# Nanobody variants against a PIN domain-containing protein from Asticcacaulis

Target: MTAVLDSSAVLALLWREKGCDIVETYLRDAMISTINLAEVYTKCTERSVDPGVVASVLAKQSVTIVDFSAPQALLAGKLRQQTKALGLSLGDRACLAVAMMERATVVTADKPWANVGLNLKIVVIR

Starting nanobody, numbered sequentially like the target: QVQLVESGGGLVQAGDSLRLSCAASGRTYSLINMAWFRQAPGKEREFVAAINLLGGNTYYADSVRGRFTISKDNAKNTVNLRMNSLKSEDTAIYYCAAAEWVRLSRIGRPEDYDYWGQGTQVTVSS

Here is the predicted structure of the unmutated complex.
């Protein structure tokens, strides 16, 4: 089962937030967009944590880092109308774009994603 | 490239309290998980307690739950183990261990920790 992790899922994994055990079950075949990875690095910096730790953990768990591409950018833009009412950011739409293109399950800690109404499996971990 | 040094062991009477400290040096900013293990004569090394340095979550073996407390001192880059209501069964060499990251499901497994101290003896007389 292929999964795409948003930034909240990775933060829950690292900080052992509620639902981190669910994230662990998806790590075998997991991906993260470079956009969401940047959000994780930003949060690490804000909390005085070396972002290199995230890179090491993701590598040890064989998580695939997916560069944000022009086709993904177009799809993320098109998703604006469907996601605006839920308040999903550009980073959230980048994650969704990867999931749609890869036919992957989305793993997130953000409850509003459950209502996104796309043809995707979305796992909300808490 | 990470060195761990335990201190605080000694001889105490049953019912006493004792505090162990583990000082970490070297490339310590990448460590997320630290733990205490112990080994009594003729027995295998067993899990005592663990802490996630990012979120502060703590985990305990059943044999010590309610009596021992693991904590971190971010200013001194140390992890402490306060041991209350000590029993003769707590007599062992106590080892500090660390890793960049350990899955929650494997938090008590010694083989998942990369760095180890030399140990400090705790002897509880009856």
């Amino acid at each position: 089962m292929t999964a795409v992790l948003d930034s909240s899922a990775v933060l829950a994994l690292l900080w052992r937030e509620k639902g981190c055990d669910i994230v662990e079950t998806y790590l075998r075949d997991a991906m993260i967009s470079t956009i969401n990875l940047a959000e994780v690095y930003t949060k690490c910096t804000e909390r005085s944590v070396d972002p290199g730790v995230v890179a090491s953990v993701l590598a040890k768990q064989s998580v695939t880092i997916v560069d944000f591409s022009a086709p993904q950018a177009l799809l993320a833009g098109k998703l604006r109308q469907q996601t605006k009412a839920l308040g999903l950011s550009l980073g959230d739409r980048a994650c969704l774009a990867v999931a749609m293109m890869e036919r992957a399950t989305v793993v997130t800690a953000d409850k509003p994603w459950a209502n996104v109404g796309l043809n995707l499996k979305i796992v909300v971990i808490r | 490239q990470v060195q761990l040094v335990e201190s605080g062991g000694g001889l105490v009477q049953a019912g006493d309290s004792l505090r162990l400290s583990c000082a970490a040096s070297g490339r310590t900013y990448s460590l997320i998980n630290m733990a205490w293990f112990r080994q009594a004569p003729g027995k295998e090394r067993e899990f005592v307690a663990a802490i996630n340095l990012l979120g502060g979550n703590t985990y305990y073996a059943d044999s010590v739950r309610g009596r021992f407390t693991i904590s971190k001192d971010n200013a001194k880059n140390t992890v402490n183990l306060r041991m209350n209501s000590l029993k003769s069964e707590d007599t062992a060499i106590y080892y500090c261990a660390a890793a960049e990251w350990v899955r929650l499901s494997r938090i008590g497994r010694p083989e998942d920790y990369d760095y180890w101290g030399q140990g400090t003896q705790v002897t509880v007389s009856s």

Every structure and binding change here is a computed prediction, unconfirmed by experiment.

## 1. Leu54Val and Arg103Lys

Do the nanobody swaps Leu54Val and Arg103Lys leave affinity intact? No, predicted affinity drops. In the starting design, our template, CDR2's Leu54 rests against target Leu14, Trp15 and Val49, while CDR3's Arg103 meets target Glu24 and hydrogen-bonds to Gln61. Valine is shorter and lysine offers fewer hydrogen bonds, but the variant has no reliable pose to show which matters. The template stays.

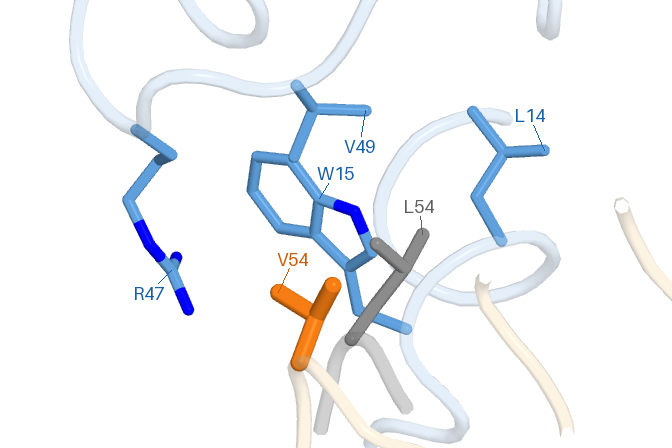
Leu54Val near Leu14, Trp15 and Val49, with the old side chain gray, the new orange and target residues blue. Only one of the repeated predictions is pictured each time, with dashes for its possible hydrogen bonds; only those that persist from model to model count as bonds in the text.

## 2. Tyr29Phe and Leu54Glu

Which way does binding move with Tyr29Phe and Leu54Glu? Sharply downward in the prediction, with no dependable pose. CDR1's Tyr29, which lies against target Asp50, loses its hydroxyl, and position 54 brings a charge to a hydrophobic patch. Burying that charge is probably costly, though neither swap is tested alone.

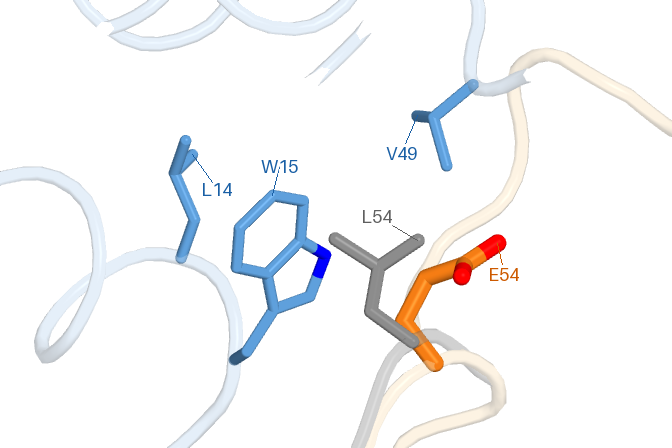
Leu54Glu beside target Leu14, Trp15 and Val49.

## 3. Asn33Thr, Leu54Ile and Leu104Gly

How would you characterise the effect of Asn33Thr, Leu54Ile and Leu104Gly? Predicted binding is badly impaired, and the pose is uncertain. In the template, Asn33 grazes target Arg16, Leu54 covers the hydrophobic patch, and Leu104's backbone hydrogen-bonds to target Glu24. Glycine keeps that backbone but may loosen CDR3; the three effects cannot be separated.

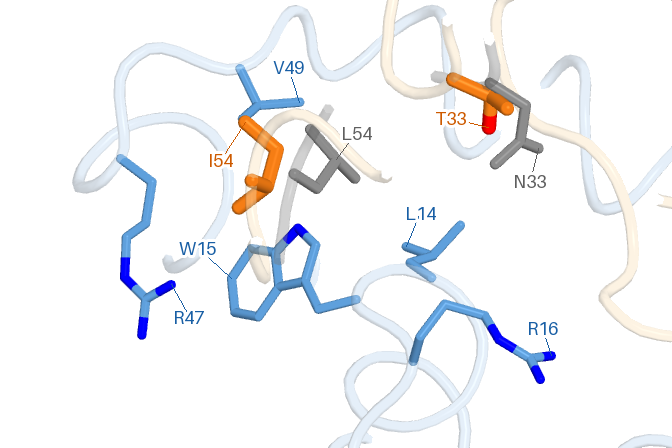
Leu54Ile and Asn33Thr with target Leu14, Trp15, Arg16 and Val49.

## 4. Trp101Val and Arg103Lys

Do Trp101Val and Arg103Lys make the binder stick better? No, computed binding is much worse, without a credible pose. CDR3's Trp101 packs against Leu13, Val57 and Gln61 on the target's helices. Valine probably cannot fill that space, and lysine may miss Arg103's bond to Gln61.

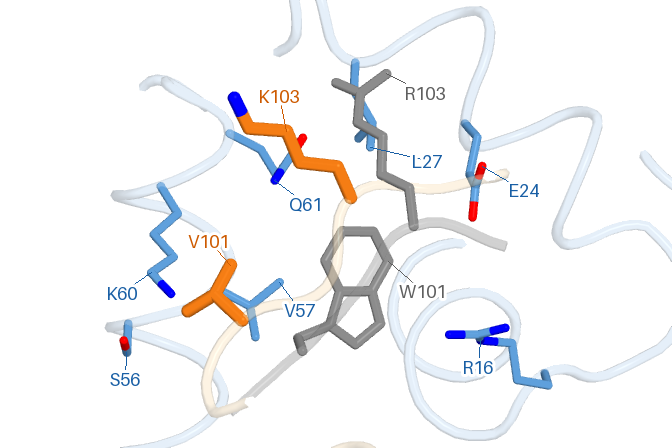
Trp101Val and Arg103Lys laid onto the template's pose, near target Glu24, Val57 and Gln61.

## 5. Ser105Leu

Does affinity survive Ser105Leu? No, predicted affinity falls steeply, and no trustworthy pose emerges. CDR3's Ser105 only brushes target Glu24, too little contact to explain the loss. A small polar residue may suit this acidic neighbour better than a bulky, greasy one.

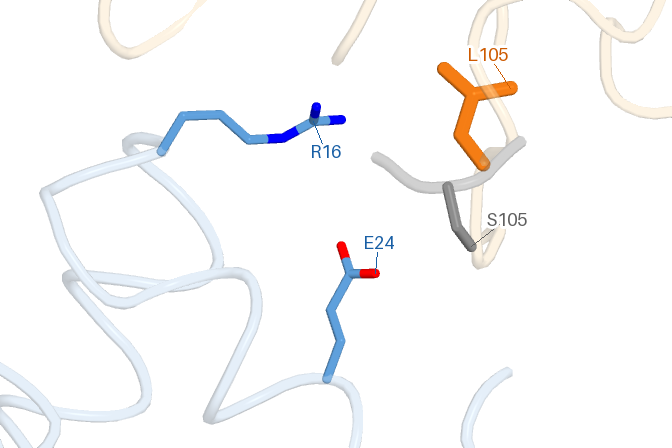
Ser105Leu laid onto the template's pose, near target Arg16 and Glu24.

## 6. Ser30Ile and Leu54Asp

Where does binding go with Ser30Ile and Leu54Asp? Far downward in the model, with the pose unresolved. CDR1's Ser30 hardly reaches target Val53, whereas Leu54 contacts three hydrophobic residues. As with glutamate, an acid on that patch is the likelier, though unproven, cause.

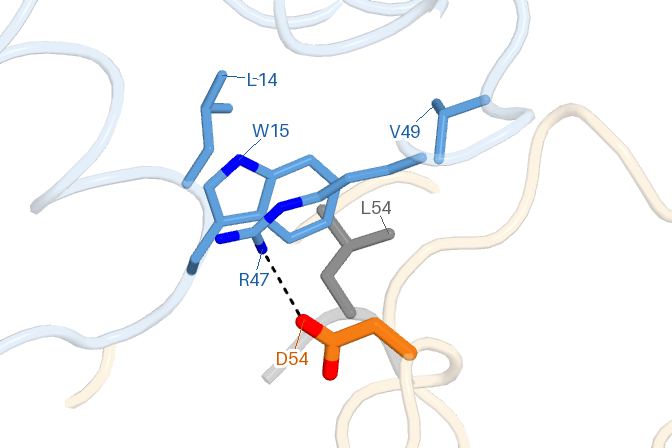
Leu54Asp facing target Leu14, Trp15 and Val49.

## 7. Asn52Trp, Tyr59Leu and Asp114Ser

What is the outcome of Asn52Trp, Tyr59Leu and Asp114Ser? Predicted binding is impaired, with no firm pose. CDR2's Asn52 hydrogen-bonds to the backbone of target Leu14 and lies against Arg16, which the binder's Tyr59 skims. CDR3's Asp114 forms a salt bridge with target Lys60. Crowding by tryptophan or loss of that charge pair could be responsible.

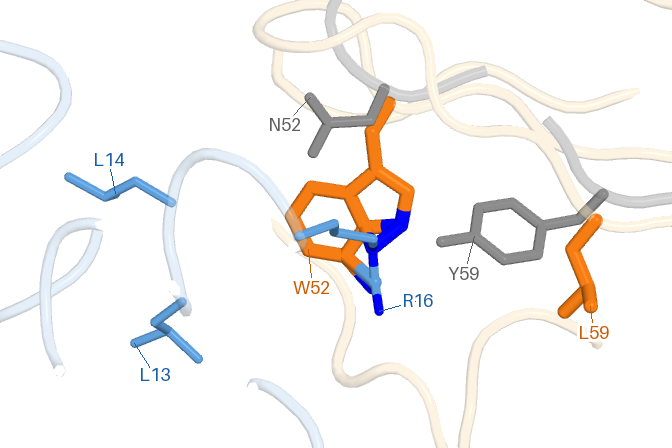
Asn52Trp and Tyr59Leu near target Leu13, Leu14 and Arg16.

## 8. Ser30Arg and Asn57Pro

Do Ser30Arg and Asn57Pro tighten binding? Yes, predicted binding improves. Position 30 trades a glancing contact with target Val53 for one with Ser56, and Pro57 leans on target Arg16 as Asn57 does. Elsewhere, the binder's Tyr59 settles against Arg16, and Ser105 gains a backbone hydrogen bond to target Glu24. Proline may steady CDR2, but the credit belongs to the pair. This variant becomes the template.

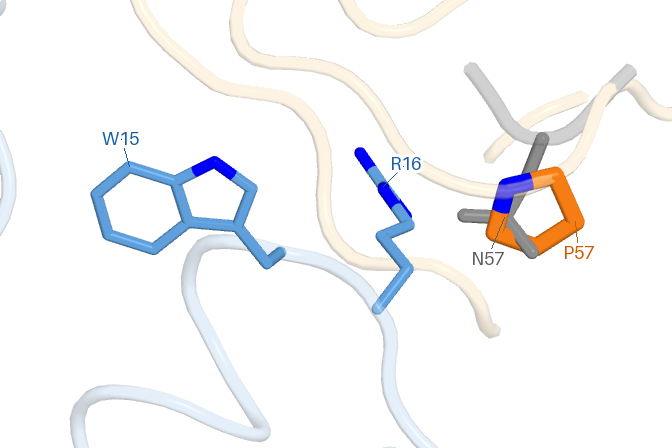
Asn57Pro beside target Trp15 and Arg16.

## 9. Tyr29Phe and Leu104Asn

Is affinity preserved with Tyr29Phe and Leu104Asn? No, computed affinity drops heavily, leaving no reliable pose. In this template, Tyr29 just grazes target Val53, while Leu104 lies against target Arg16 and bonds through its backbone to Glu24. Asparagine may replace that packing poorly, though Tyr29Phe appears in both this loss and an earlier one.

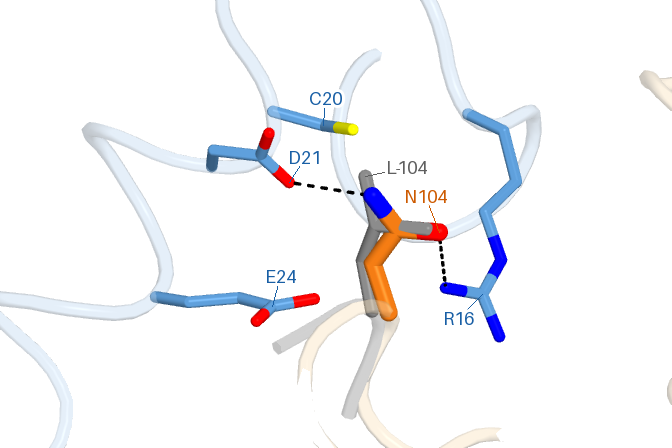
Leu104Asn among target Arg16, Cys20 and Glu24.

## 10. Arg103Phe

In which direction does Arg103Phe move binding? Upward, by prediction. Arg103 contacts target Glu24 and Leu27 and hydrogen-bonds to Gln61. Phenylalanine gives up that bond but packs against all three, plus Val57 and Lys60, suggesting that this site values broad nonpolar contact over charge.

Meanwhile, the binder's Tyr29 and Arg30 settle against target Asp50, Arg30 with a salt bridge, and Asn33 loses a hydrogen bond to target Arg16. Phe103 joins the template.

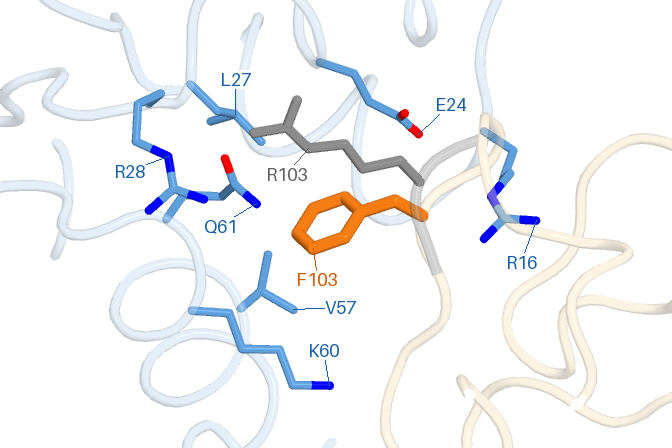
Arg103Phe among target Glu24, Leu27, Val57, Lys60 and Gln61.

## 11. Pro57Tyr and Trp101Val

How does binding fare with Pro57Tyr and Trp101Val? It is severely impaired in the prediction, and the pose is doubtful. Pro57 now only skims target Arg16, but Trp101 spans target Leu13, Leu14, Arg16 and Val57, with a backbone hydrogen bond to Lys60. Valine probably leaves a gap, and losing proline may also relax CDR2.

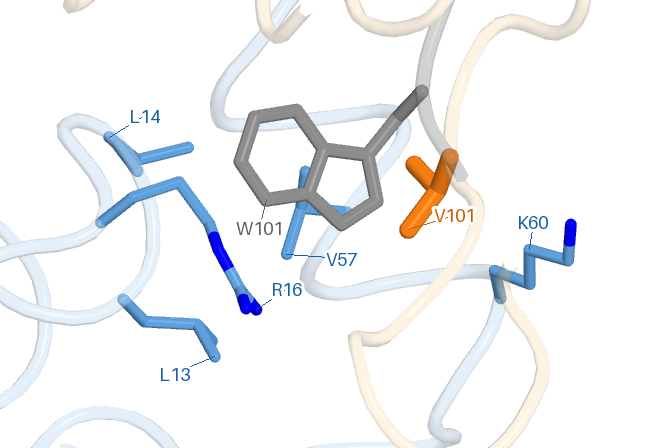
Trp101Val near target Leu13, Leu14, Arg16 and Val57.

## 12. Leu54Ile

Does Leu54Ile alone help the binder stick? No, modelled binding is worse. Isoleucine still covers target Leu14, Trp15 and Val49, but leucine's backbone hydrogen bond to Trp15 disappears. Branching closer to the backbone may shift the loop in this template, which keeps Leu54.

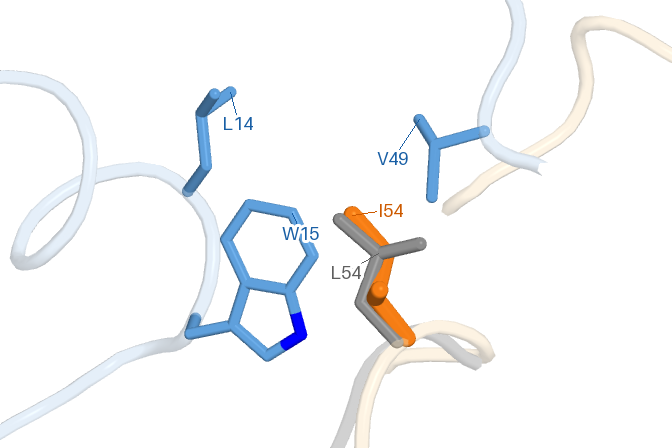
Leu54Ile against target Leu14, Trp15 and Val49.

## 13. Arg30Val, Asn52Met and Trp101Val

Do Arg30Val, Asn52Met and Trp101Val leave affinity intact? No, predicted affinity plunges, with no convincing pose. Arg30 lies along target Asp50, Gly52 and Val53, and valine cannot make its salt bridge. Methionine cannot reproduce Asn52's bond to target Leu14, and Trp101's ring is gone. Any of these could contribute.

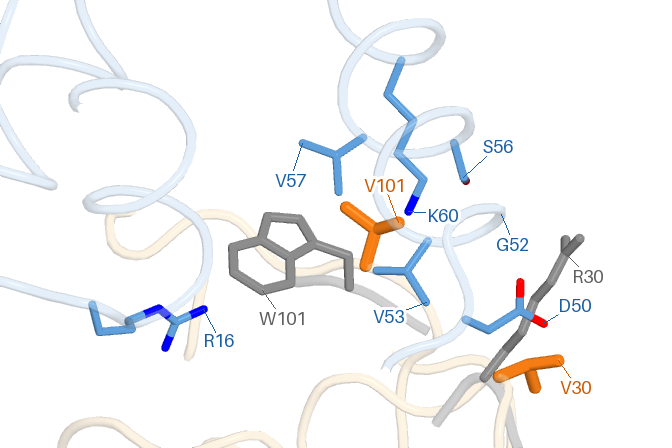
Trp101Val and Arg30Val laid onto the template's pose, near target Asp50, Val53 and Val57.

## 14. Arg30Phe and Leu54Phe

Which way do Arg30Phe and Leu54Phe shift binding? Steeply downward in the computation, and no pose is secure. Phe30 cannot pair with target Asp50 as arginine does. Phe54 stays hydrophobic but may be too bulky for leucine's place beside target Trp15.

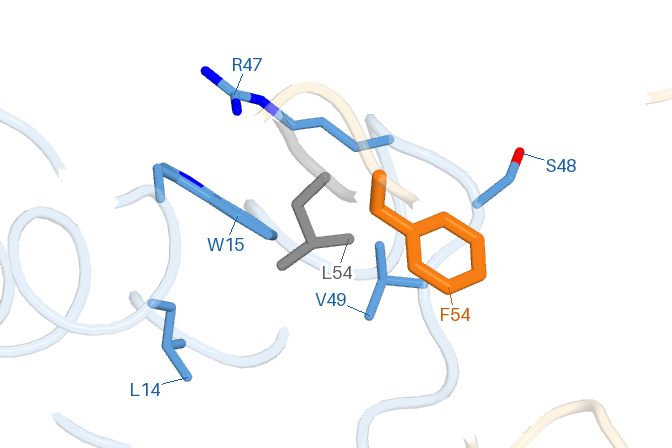
Leu54Phe near target Leu14, Trp15 and Val49.

## 15. Trp101Phe and Phe103Gly

How would you describe binding with Trp101Phe and Phe103Gly? It is predicted to be greatly impaired, with no dependable pose. Position 101 keeps a smaller ring, while glycine removes the side chain spanning target Glu24, Leu27, Val57, Lys60 and Gln61. That emptied space is the likelier cause.

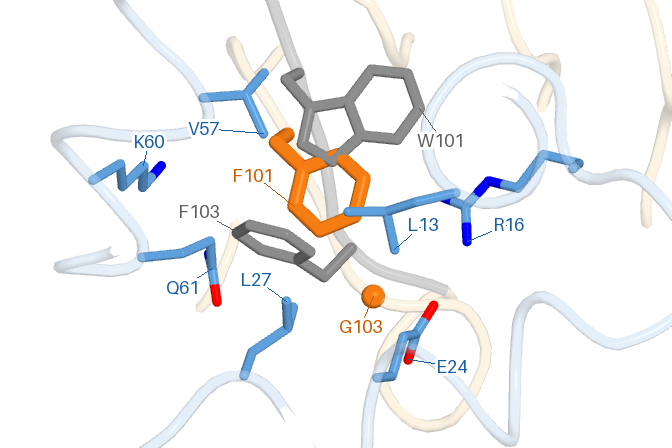
Trp101Phe and Phe103Gly near target Leu13, Leu27, Val57 and Gln61.

## 16. Leu54Ile, Tyr59Arg and Trp101Phe

Do Leu54Ile, Tyr59Arg and Trp101Phe strengthen binding? Yes, predicted binding improves. Ile54 covers the same patch as leucine and this time keeps the backbone bond to target Trp15. Arg59, like tyrosine, only brushes target Arg16. Phe101 retains target Leu13, Leu14 and Val57, giving up Arg16 and the bond to Lys60.

The binder's Phe103 now reaches target Leu13, perhaps because the smaller neighbouring ring makes room, while Asn52 leaves target Arg16 and Leu104 loses its bond to Glu24. Since Leu54Ile alone is unfavorable, context evidently matters. All three swaps enter the template.

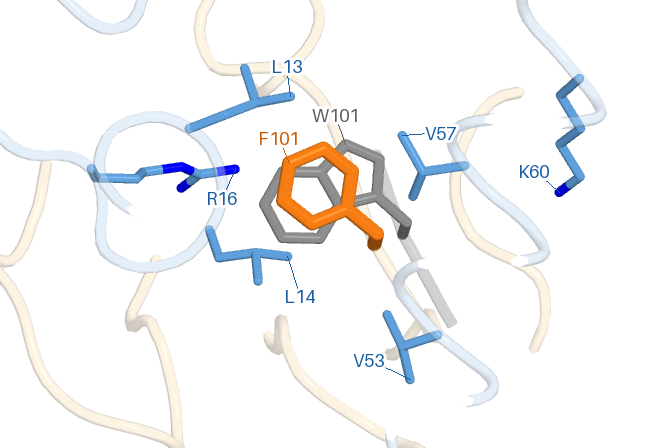
Trp101Phe against target Leu13, Leu14 and Val57.

## 17. Asn52Ser and Arg59Tyr

Does affinity hold with Asn52Ser and Arg59Tyr? It actually rises in the prediction. Ser52 loses asparagine's hydrogen bond to target Leu14 and makes no lasting contact, while the restored Tyr59 packs against target Arg16. A ring plausibly suits that arginine better than another positive charge, and may outweigh the lost bond. Both swaps carry forward.

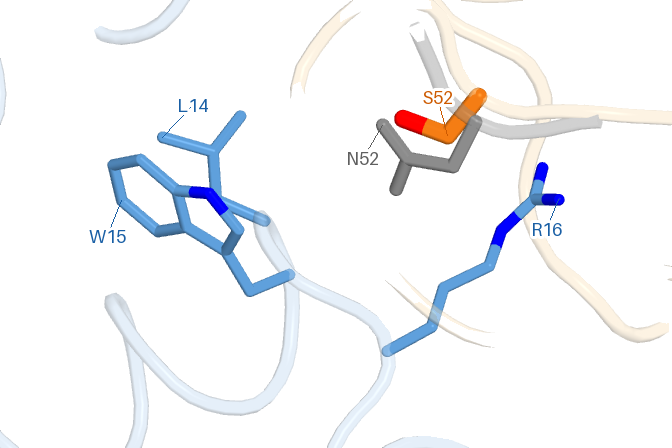
Asn52Ser near target Leu14, Trp15 and Arg16.

## 18. Arg30Phe, Gly55Val and Ile107Ser

Where do Arg30Phe, Gly55Val and Ile107Ser take binding? Far downward by prediction, with no reliable pose. Phenylalanine again removes Arg30's charge pairing with target Asp50. CDR2's Gly55 and CDR3's Ile107 only graze target Trp15 and Arg16 respectively, though replacing them could alter loop shape. The template stays.

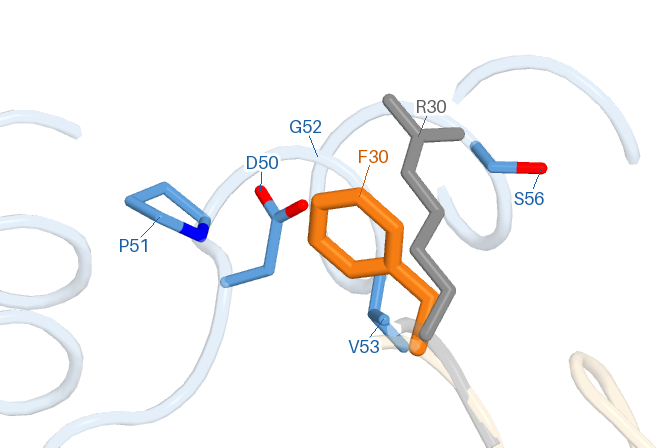
Arg30Phe laid onto the template's pose, near target Asp50, Gly52 and Val53.

## What the predictions favor

Variant 17 is the best overall, with a confidently modelled interface and far better predicted binding than the start. It carries Ser30Arg, Asn52Ser, Leu54Ile, Asn57Pro, Trp101Phe and Arg103Phe.

Final nanobody: QVQLVESGGGLVQAGDSLRLSCAASGRTYRLINMAWFRQAPGKEREFVAAISLIGGPTYYADSVRGRFTISKDNAKNTVNLRMNSLKSEDTAIYYCAAAEFVFLSRIGRPEDYDYWGQGTQVTVSS

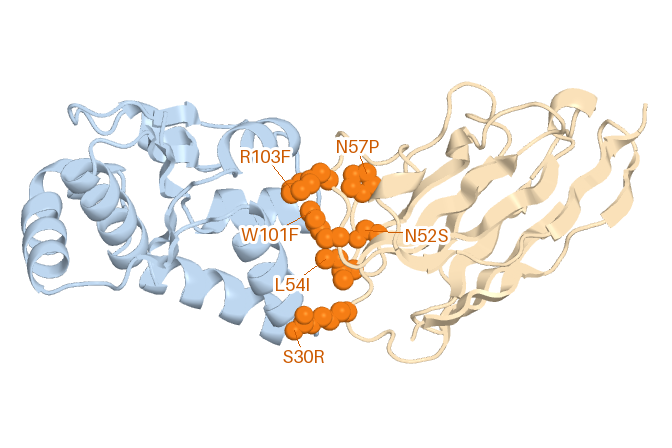
The final complex, with the target pale blue, the binder pale orange and side chains that differ from the start as orange spheres.

The predictions favor aromatic rings at binder positions 101 and 103, covering the target's helical surface around Leu13, Leu14, Leu27 and Val57. Arg103Phe is the only gain traced to a single swap. Position 54 suits leucine or, in the right context, isoleucine against target Leu14, Trp15 and Val49.

Around these hydrophobic contacts, the favored binder sets Tyr29 and a positive Arg30 against target Asp50, with Ile32 and Glu100 on target Val53. Pro57, Tyr59 and the backbone of Val102 engage target Arg16. Leu104 rests on target Cys20, and the small, polar Ser105 hydrogen-bonds to target Glu24.

The predictions argue against leucine at 105 and, less certainly because the swaps come in groups, against acids, valine or phenylalanine at 54, small residues at 101 or 103, bulky ones at 52, and losing Arg30 or Leu104.